Shaping an antibody against a DUF3597 protein

A tryptophan on a helix is the most distinctive residue of this site, on a DUF3597 family protein from a Verrucomicrobiae bacterium. The binder is an antibody Fv. Every structure and effect on binding here comes from computer prediction, not measurement.

Target: MSSLHEALLEIIMTVAAPAEGGDAAPDVDAALDALVAEKGIPCEWRISIIDLLHLFDLDRTWETRLKMAKELGMTKDEIDSKGSAEINLWLLRQIFDRIVERGGKLEATLPV

Starting design: VH: DVQLQESGPSLVKPSQTLSLTCSVTGDSVSKRFWSWIRKFPGNRLEYMGYVSDTGSTYYNPSLKSRISITRDTSKNQYYLDLNSVTTEDTATYYCANLSLDYWGQGTLVTVSA VL: DIVLTQSPATLSVTPGNSVSLSCRASQSILGDLHWYQQKSHESPRLLIKFASTLESGIPSRFSGSGSGTDFTLSINSVETEDFGMYFCQQAFHLPLTFGGGTKLEIK

Predicted starting complex, target first:
Amino acid sequence: MSSLHEALLEIIMTVAAPAEGGDAAPDVDAALDALVAEKGIPCEWRISIIDLLHLFDLDRTWETRLKMAKELGMTKDEIDSKGSAEINLWLLRQIFDRIVERGGKLEATLPV
Amino acid sequence: DVQLQESGPSLVKPSQTLSLTCSVTGDSVSKRFWSWIRKFPGNRLEYMGYVSDTGSTYYNPSLKSRISITRDTSKNQYYLDLNSVTTEDTATYYCANLSLDYWGQGTLVTVSA
Amino acid sequence: DIVLTQSPATLSVTPGNSVSLSCRASQSILGDLHWYQQKSHESPRLLIKFASTLESGIPSRFSGSGSGTDFTLSINSVETEDFGMYFCQQAFHLPLTFGGGTKLEIK
Repeated sequence: MSSLHEALLEIIMTVAAPAEGGDAAPDVDAALDALVAEKGIPCEWRISIIDLLHLFDLDRTWETRLKMAKELGMTKDEIDSKGSAEINLWLLRQIFDRIVERGGKLEATLPV
Repeated sequence: DVQLQESGPSLVKPSQTLSLTCSVTGDSVSKRFWSWIRKFPGNRLEYMGYVSDTGSTYYNPSLKSRISITRDTSKNQYYLDLNSVTTEDTATYYCANLSLDYWGQGTLVTVSA
Repeated sequence: DIVLTQSPATLSVTPGNSVSLSCRASQSILGDLHWYQQKSHESPRLLIKFASTLESGIPSRFSGSGSGTDFTLSINSVETEDFGMYFCQQAFHLPLTFGGGTKLEIK
């Protein structure tokens, strides 16, 4: 059974996959921006793990974000010592790092 | 124990650049996200932005291209530059970590002719 | 930007009585709301994180509640050291934003 962060990554990479058997790297920036435009919702996925989860209609509660942080290796002591903004941005970076590891294209100047 | 201390001028003339330094002890600038916040007369607080542990930055859109936050990991310091100041930039400036649980003591900067 | 509206602006209380301070968000921020105290000539001090989690070293007379758009900071049996400004702060979206504050003063 996929973990929460792996399920999110699978959805992102699926949405960004090239439509035909081209050799181009998945353009995640373009794919997510296109999805935001298609859905017509306010969404700042580049700076918000909450918005990224919402874009795919996934649970974005603190309980879910906390579970993802634990999956990705944040200890209980670290979670207890950090504020939500720090945990949210750390989560977003973990997702973006893994998108890049899987060959997805993201803009180089992201703030995480 | 983490401690932050702001330093810089207390008086800046309009149209100049306000430049502040935050000196960090008890933690490494290269290992955390670090913030600037300001408090205006009348107790209104504004989050200005951060520099991350990898050097990436976020700036409040209200400050647009006037703000720059940089760091020097060898000195364990990070910096605020706010360009083209006006009297409306008069405030107490704080450095803080991103969690906002460690704050400097604050430094009042007055922008006046 | 998410606007946080605090009420009342000023709250006068006799030490020993209990008070509640309100913070209302312009949109749901789920539970991503933190409370700060700032006494005269001091830096802000974190009291409550994630709406209801008491920060280490903060007296148990402080508590927080709420989710979504409506949040409350409660002080049971106010002590003289509690007078000062109280701010709520949301961490749901960037930029981080603060409420306008509630001044807690002696009656």

Numbering is sequential along each chain. Antibody residues carry VH or VL; all others belong to the target.

Problem: VH Tyr50, in CDR-H2, rests on Leu89 and hydrogen-bonds to the Pro111 backbone. What does phenylalanine do in its place?

Solution: Predicted binding is unchanged. The ring still meets Leu89, so the lost hydrogen bond seems dispensable. The starting design remains the current lead.

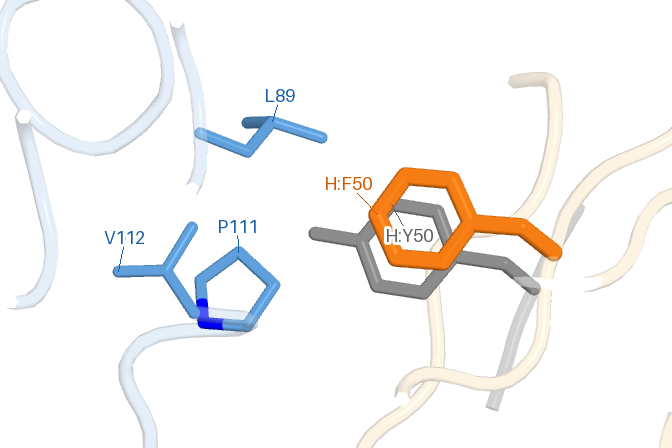
Phenylalanine in place of VH Tyr50 near Leu89 and Pro111, with old side chains gray, new ones orange and target residues blue. In every panel, a dashed line is a polar contact in that particular model; some don't hold up in repeat predictions, and the text doesn't count them.

Problem: Take isoleucine in place of VH Tyr50, glutamate in place of VH Asp53, which pairs with Arg93, and tryptophan in place of VL Phe50, which lies against Trp62 and Ser84 from CDR-L2. How does this mutant fare?

Solution: It ranks far worse. The glutamate and tryptophan keep the old contacts, but isoleucine hardly reaches Leu89, and both VH position 50 and VH Ser56 lose their bonds to Pro111. Poorer packing may contribute, though no replacement is isolated.

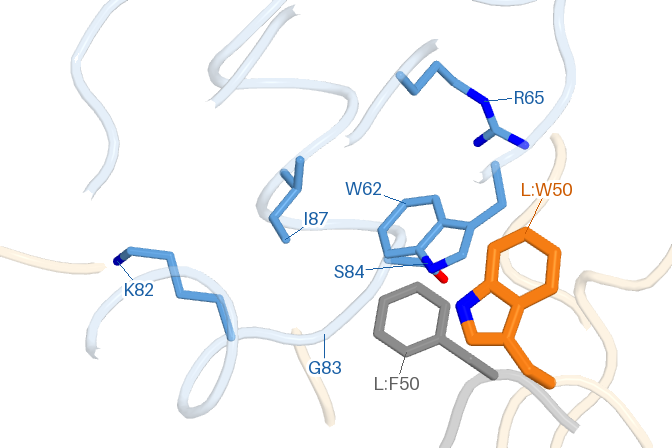
Tryptophan in place of VL Phe50, near Trp62 and Ser84.

Problem: VH Ser52 only grazes Arg93. What about lysine in its place?

Solution: The mutant is predicted to bind far worse, and no reliable complex emerges. A long, positive side chain probably crowds or repels the arginine.

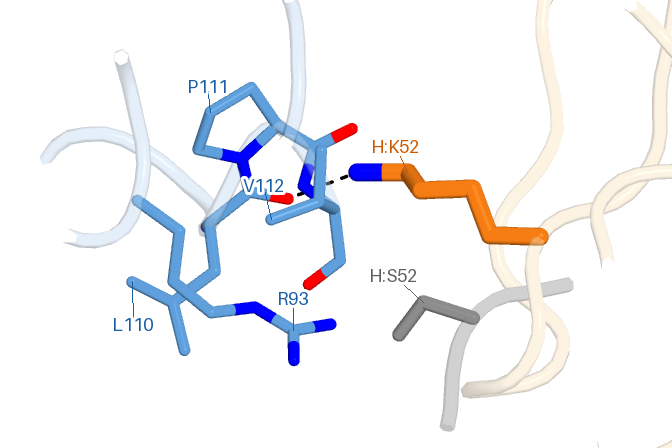
Lysine in place of VH Ser52, near Arg93 and Pro111.

Problem: VH Ser56 contacts and hydrogen-bonds to Pro111, VH Tyr58 brushes Ile47 and Pro111, and VH Leu98, in CDR-H3, sits against Ala85 and Glu86. What follows from threonine, leucine and phenylalanine in their respective places?

Solution: The mutant is far inferior by the score. Threonine preserves the serine's contacts, leucine settles against Ile47 and Pro111, and phenylalanine adds Leu89. These contacts do not explain the decline.

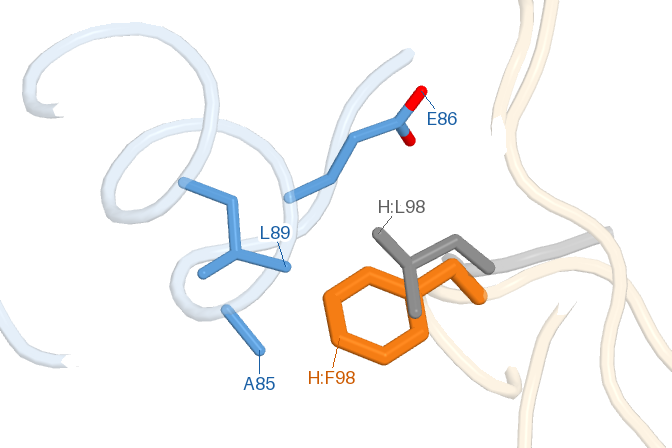
Phenylalanine in place of VH Leu98, near Ala85, Glu86 and Leu89.

Problem: VH Phe33, in CDR-H1, lies against Leu89 and Arg93. How does tryptophan do in its place?

Solution: Predicted binding is improved, and this mutant becomes the current lead. The larger ring also reaches Glu86 and Val112, while VH Ser52 and VH Thr54 gain hydrogen bonds to Arg93. Tryptophan probably covers this patch more fully and helps position the arginine.

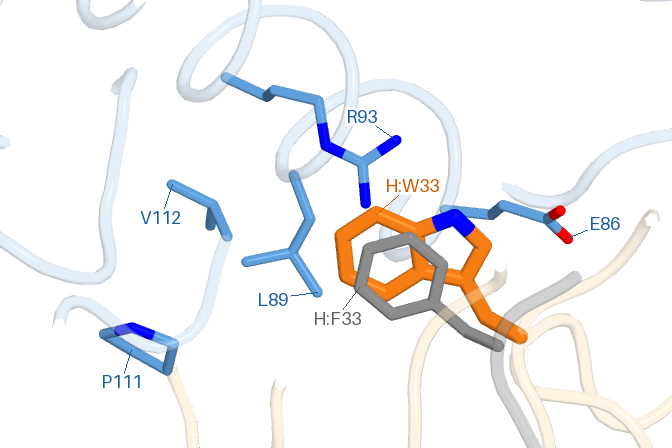
Tryptophan in place of VH Phe33, near Glu86, Leu89, Arg93 and Val112.

Problem: VH Trp33 now spans Glu86, Leu89, Arg93 and Val112. What happens with valine in its place?

Solution: The replacement is predicted to be very damaging. Valine only skims Glu86 and Leu89; the bond from VH Ser52 to Arg93 goes, as does the contact of VL Leu94 with Leu89. Neighbors make some new contacts, but apparently cannot substitute for a broad ring.

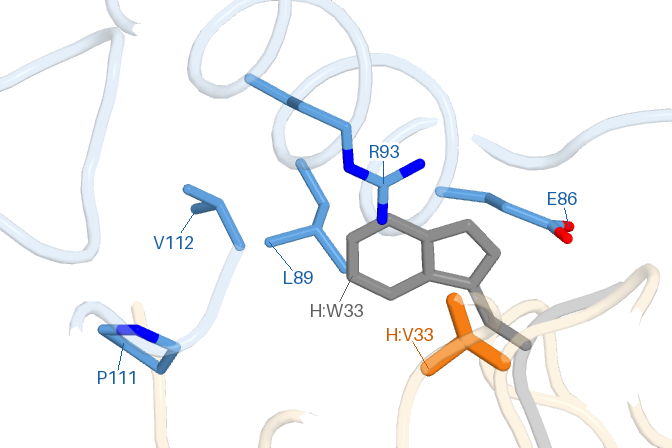
Valine in place of VH Trp33, near Glu86, Leu89 and Arg93.

Problem: What does phenylalanine in place of VH Leu98, beside Ala85 and Glu86, do alone?

Solution: It ranks far worse, with no dependable binding pose. A rigid ring may be too bulky against this helix, which could also account for the earlier mutant containing it.

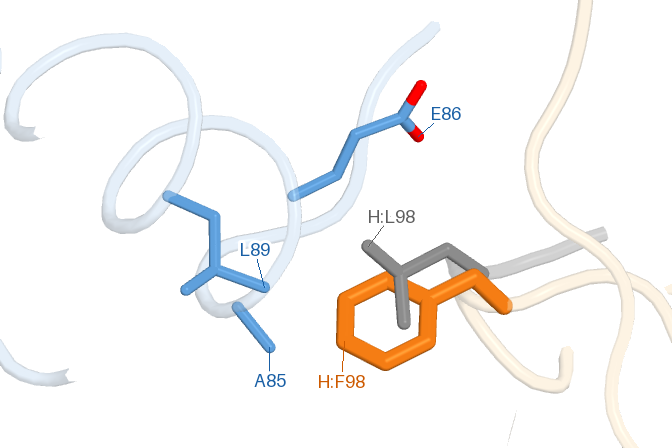
Phenylalanine in place of VH Leu98, beside Ala85, Glu86 and Leu89.

Problem: VH Asp53 forms a salt bridge with Arg93. What is the effect of serine in its place?

Solution: Predicted binding is sharply reduced, and the model cannot place the antibody with confidence. Serine has no charge to offer the arginine, suggesting that the salt bridge is an anchor.

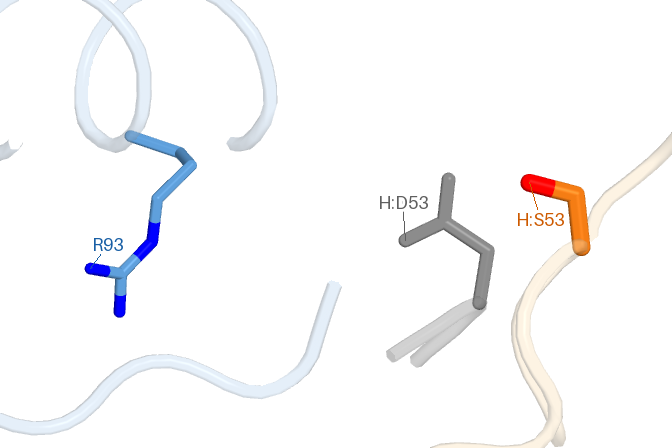
Serine in place of VH Asp53, near Arg93.

Problem: Consider glycine in place of VH Arg32, which brushes Glu86; phenylalanine in place of VH Trp33, over Leu89 and Arg93; and aspartate in place of VL His93, which hydrogen-bonds to Asp51. What results?

Solution: This mutant is predicted to bind far worse and yields no trustworthy pose. It gives up the tryptophan's reach and may set a negative charge against Asp51, but the causes cannot be separated.

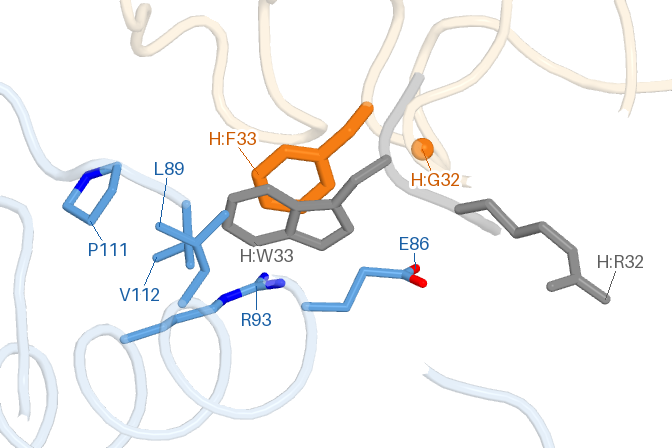
Phenylalanine in place of VH Trp33 and glycine in place of VH Arg32, near Glu86, Leu89 and Arg93.

Problem: VL Phe50 touches Trp62 and Ser84. How does leucine compare in its place?

Solution: Leucine is predicted to be advantageous and enters the current lead. It keeps Trp62 and releases Ser84. An aromatic ring seems unnecessary here and may fit awkwardly, though the contacts alone do not explain the gain.

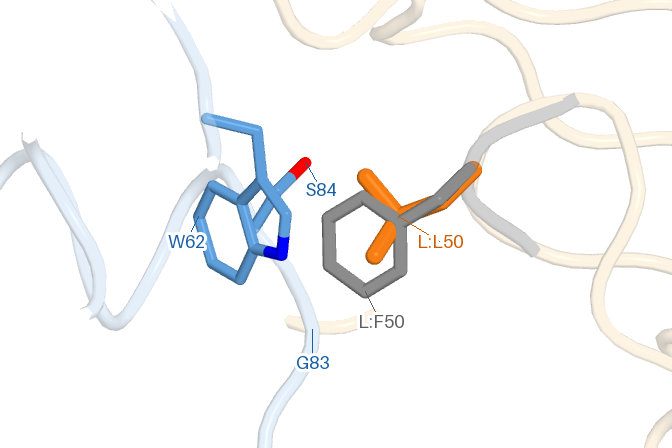
Leucine in place of VL Phe50, near Trp62 and Ser84.

Problem: VL Ala91, in CDR-L3, rests against Ala85. What does glutamate do in its place?

Solution: It is predicted to be tolerated, without benefit, so alanine stays. Glutamate hydrogen-bonds to the Ser84 side chain and the backbone of Ser84 and Ala85, while VL His34 loses its bond to Ser84. That loss and the cost of burying a charge may cancel the gains.

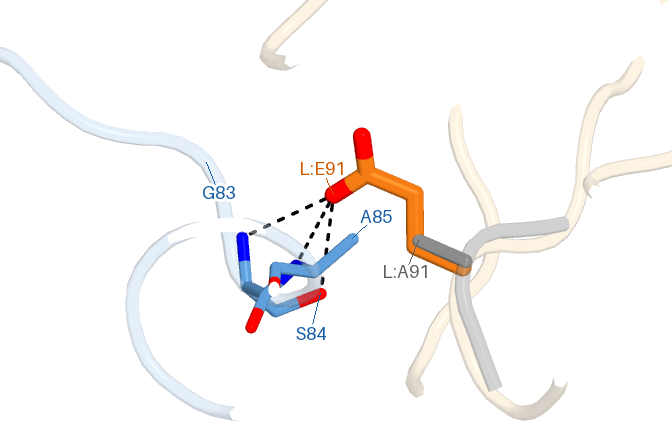
Glutamate in place of VL Ala91, near Ser84 and Ala85.

Problem: VH Trp33 covers Leu89, Arg93 and Val112, VH Tyr50 touches Leu89, and both VH Tyr50 and VH Ser56 bond to Pro111. What if tyrosine, methionine and glutamine stand in place of VH Trp33, VH Tyr50 and VH Ser56, respectively?

Solution: The mutant ranks worse. Tyrosine meets Glu86 and Leu89 and hydrogen-bonds to Arg93, methionine keeps Leu89, and glutamine touches Val112. The bonds to Pro111 vanish, along with those from VH Ser99 to Glu86 and VL Lys49 to Asp80. The penalty may be spread across these changes.

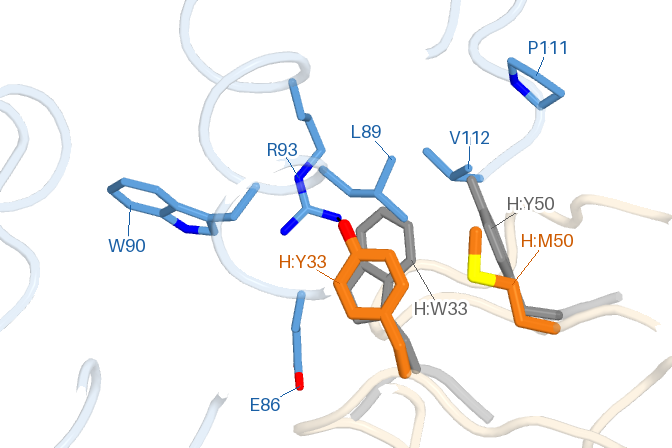
Tyrosine in place of VH Trp33 and methionine in place of VH Tyr50, near Leu89, Arg93 and Pro111.

Problem: VL Leu50 touches Trp62, while VL Ala91 and VL Leu96 touch Ala85. How do arginine, glutamate and glycine fare in their respective places?

Solution: The mutant is superior by the score, and all three replacements join the current lead. Arginine lies against Trp62 and hydrogen-bonds to the Lys82 backbone, glutamate bonds to the backbone of Ser84 and Ala85, and glycine makes no lasting contact. VL Asp32 bonds to Ser84 as VL His34 lets go, and VH Ser99 reaches Lys82.

Arginine suits aromatic faces and backbone carbonyls, and glycine may make room for glutamate. Since glutamate alone changed little, the gain probably needs at least one of its companions.

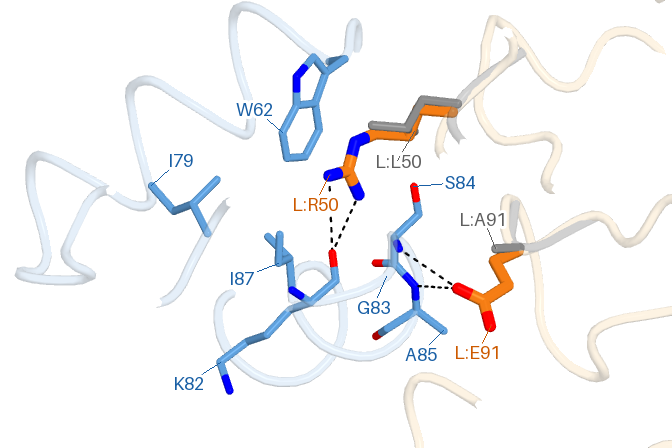
Glutamate in place of VL Ala91 and arginine in place of VL Leu50, near Trp62, Lys82, Ser84 and Ala85.

Problem: VH Ser56 leans on Pro111 and hydrogen-bonds to its backbone. What about glycine in its place?

Solution: The mutant ranks about the same, and serine is kept. Glycine scarcely meets Pro111, so this contact appears to contribute little.

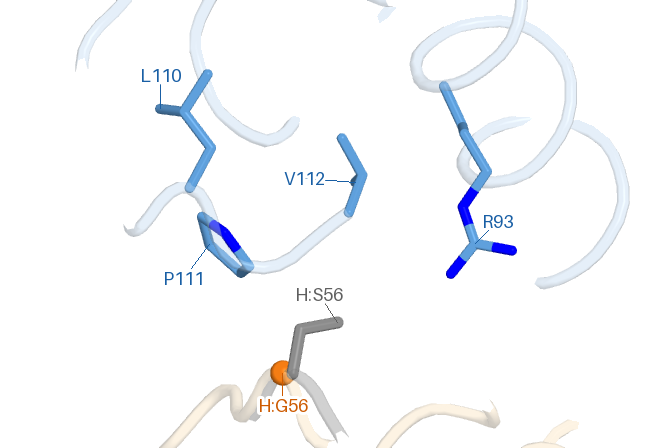
Glycine in place of VH Ser56, near Pro111 and Val112.

Problem: VL Leu30, in CDR-L1, lies against Arg60. What does valine do in its place?

Solution: Predicted binding is essentially unchanged, so leucine remains. Valine lightly brushes Arg60, Thr61, Trp62 and Arg65, and VL Arg50 gains a bond to the Ile79 backbone. Close packing on Arg60 seems optional.

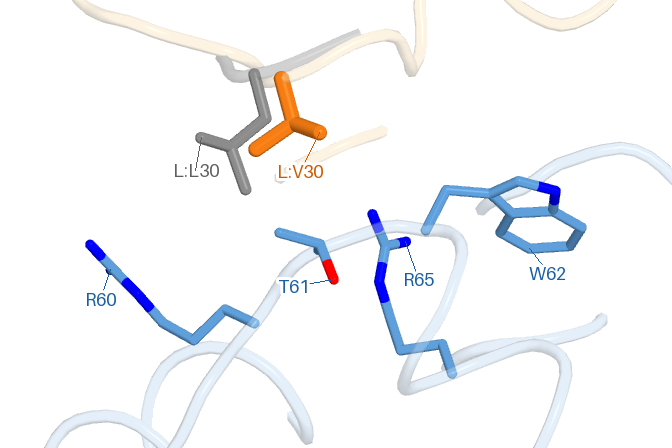
Valine in place of VL Leu30, near Arg60, Thr61, Trp62 and Arg65.

Problem: VH Tyr58 touches Ile47, VL Glu91 bonds to Ser84 and Ala85, and VL Leu94 sits against Ile47 and Leu89. What comes of phenylalanine, valine and phenylalanine in their respective places?

Solution: The combination is predicted to be severely damaging, leaving no credible pose. Valine cannot make the glutamate's hydrogen bonds, and a ring at VL position 94 may crowd Ile47 and Leu89, but no single replacement can be blamed.

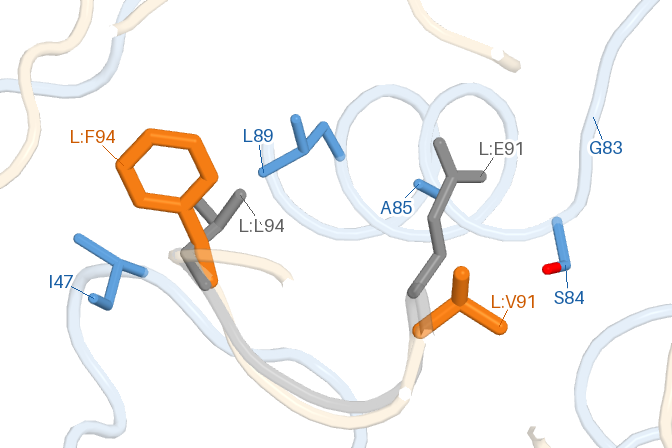
Valine in place of VL Glu91 and phenylalanine in place of VL Leu94, near Ile47, Ser84, Ala85 and Leu89.

The best design carries VH Trp33, VL Arg50, VL Glu91 and VL Gly96. It ranks far better than the start, with a confidently predicted interface.

Final design: VH: DVQLQESGPSLVKPSQTLSLTCSVTGDSVSKRWWSWIRKFPGNRLEYMGYVSDTGSTYYNPSLKSRISITRDTSKNQYYLDLNSVTTEDTATYYCANLSLDYWGQGTLVTVSA VL: DIVLTQSPATLSVTPGNSVSLSCRASQSILGDLHWYQQKSHESPRLLIKRASTLESGIPSRFSGSGSGTDFTLSINSVETEDFGMYFCQQEFHLPGTFGGGTKLEIK

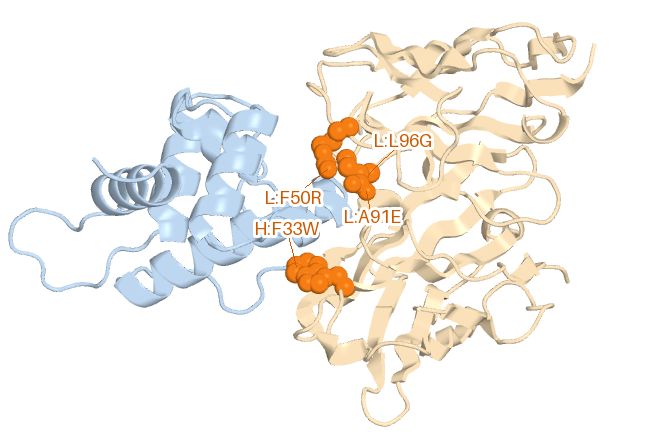
The final complex, target pale blue and binder pale orange, with side chains that differ from the start as orange spheres.

The predictions favor a binder centered on the helix bearing Leu89 and Arg93: tryptophan at VH 33 to cover both, aspartate at VH 53 to pair with the arginine, and leucine at VH 98 against the helix. VH 50 accepts either tyrosine or phenylalanine over Leu89. Against Trp62, leucine at VL 50 is preferred to phenylalanine, and arginine does better still when combined with glutamate at VL 91 and glycine at VL 96.

The hydrogen bonds to Pro111 appear individually expendable, as does close packing on Arg60. The predictions argue against a small side chain at VH 33, lysine at VH 52, loss of the charge at VH 53 and phenylalanine at VH 98.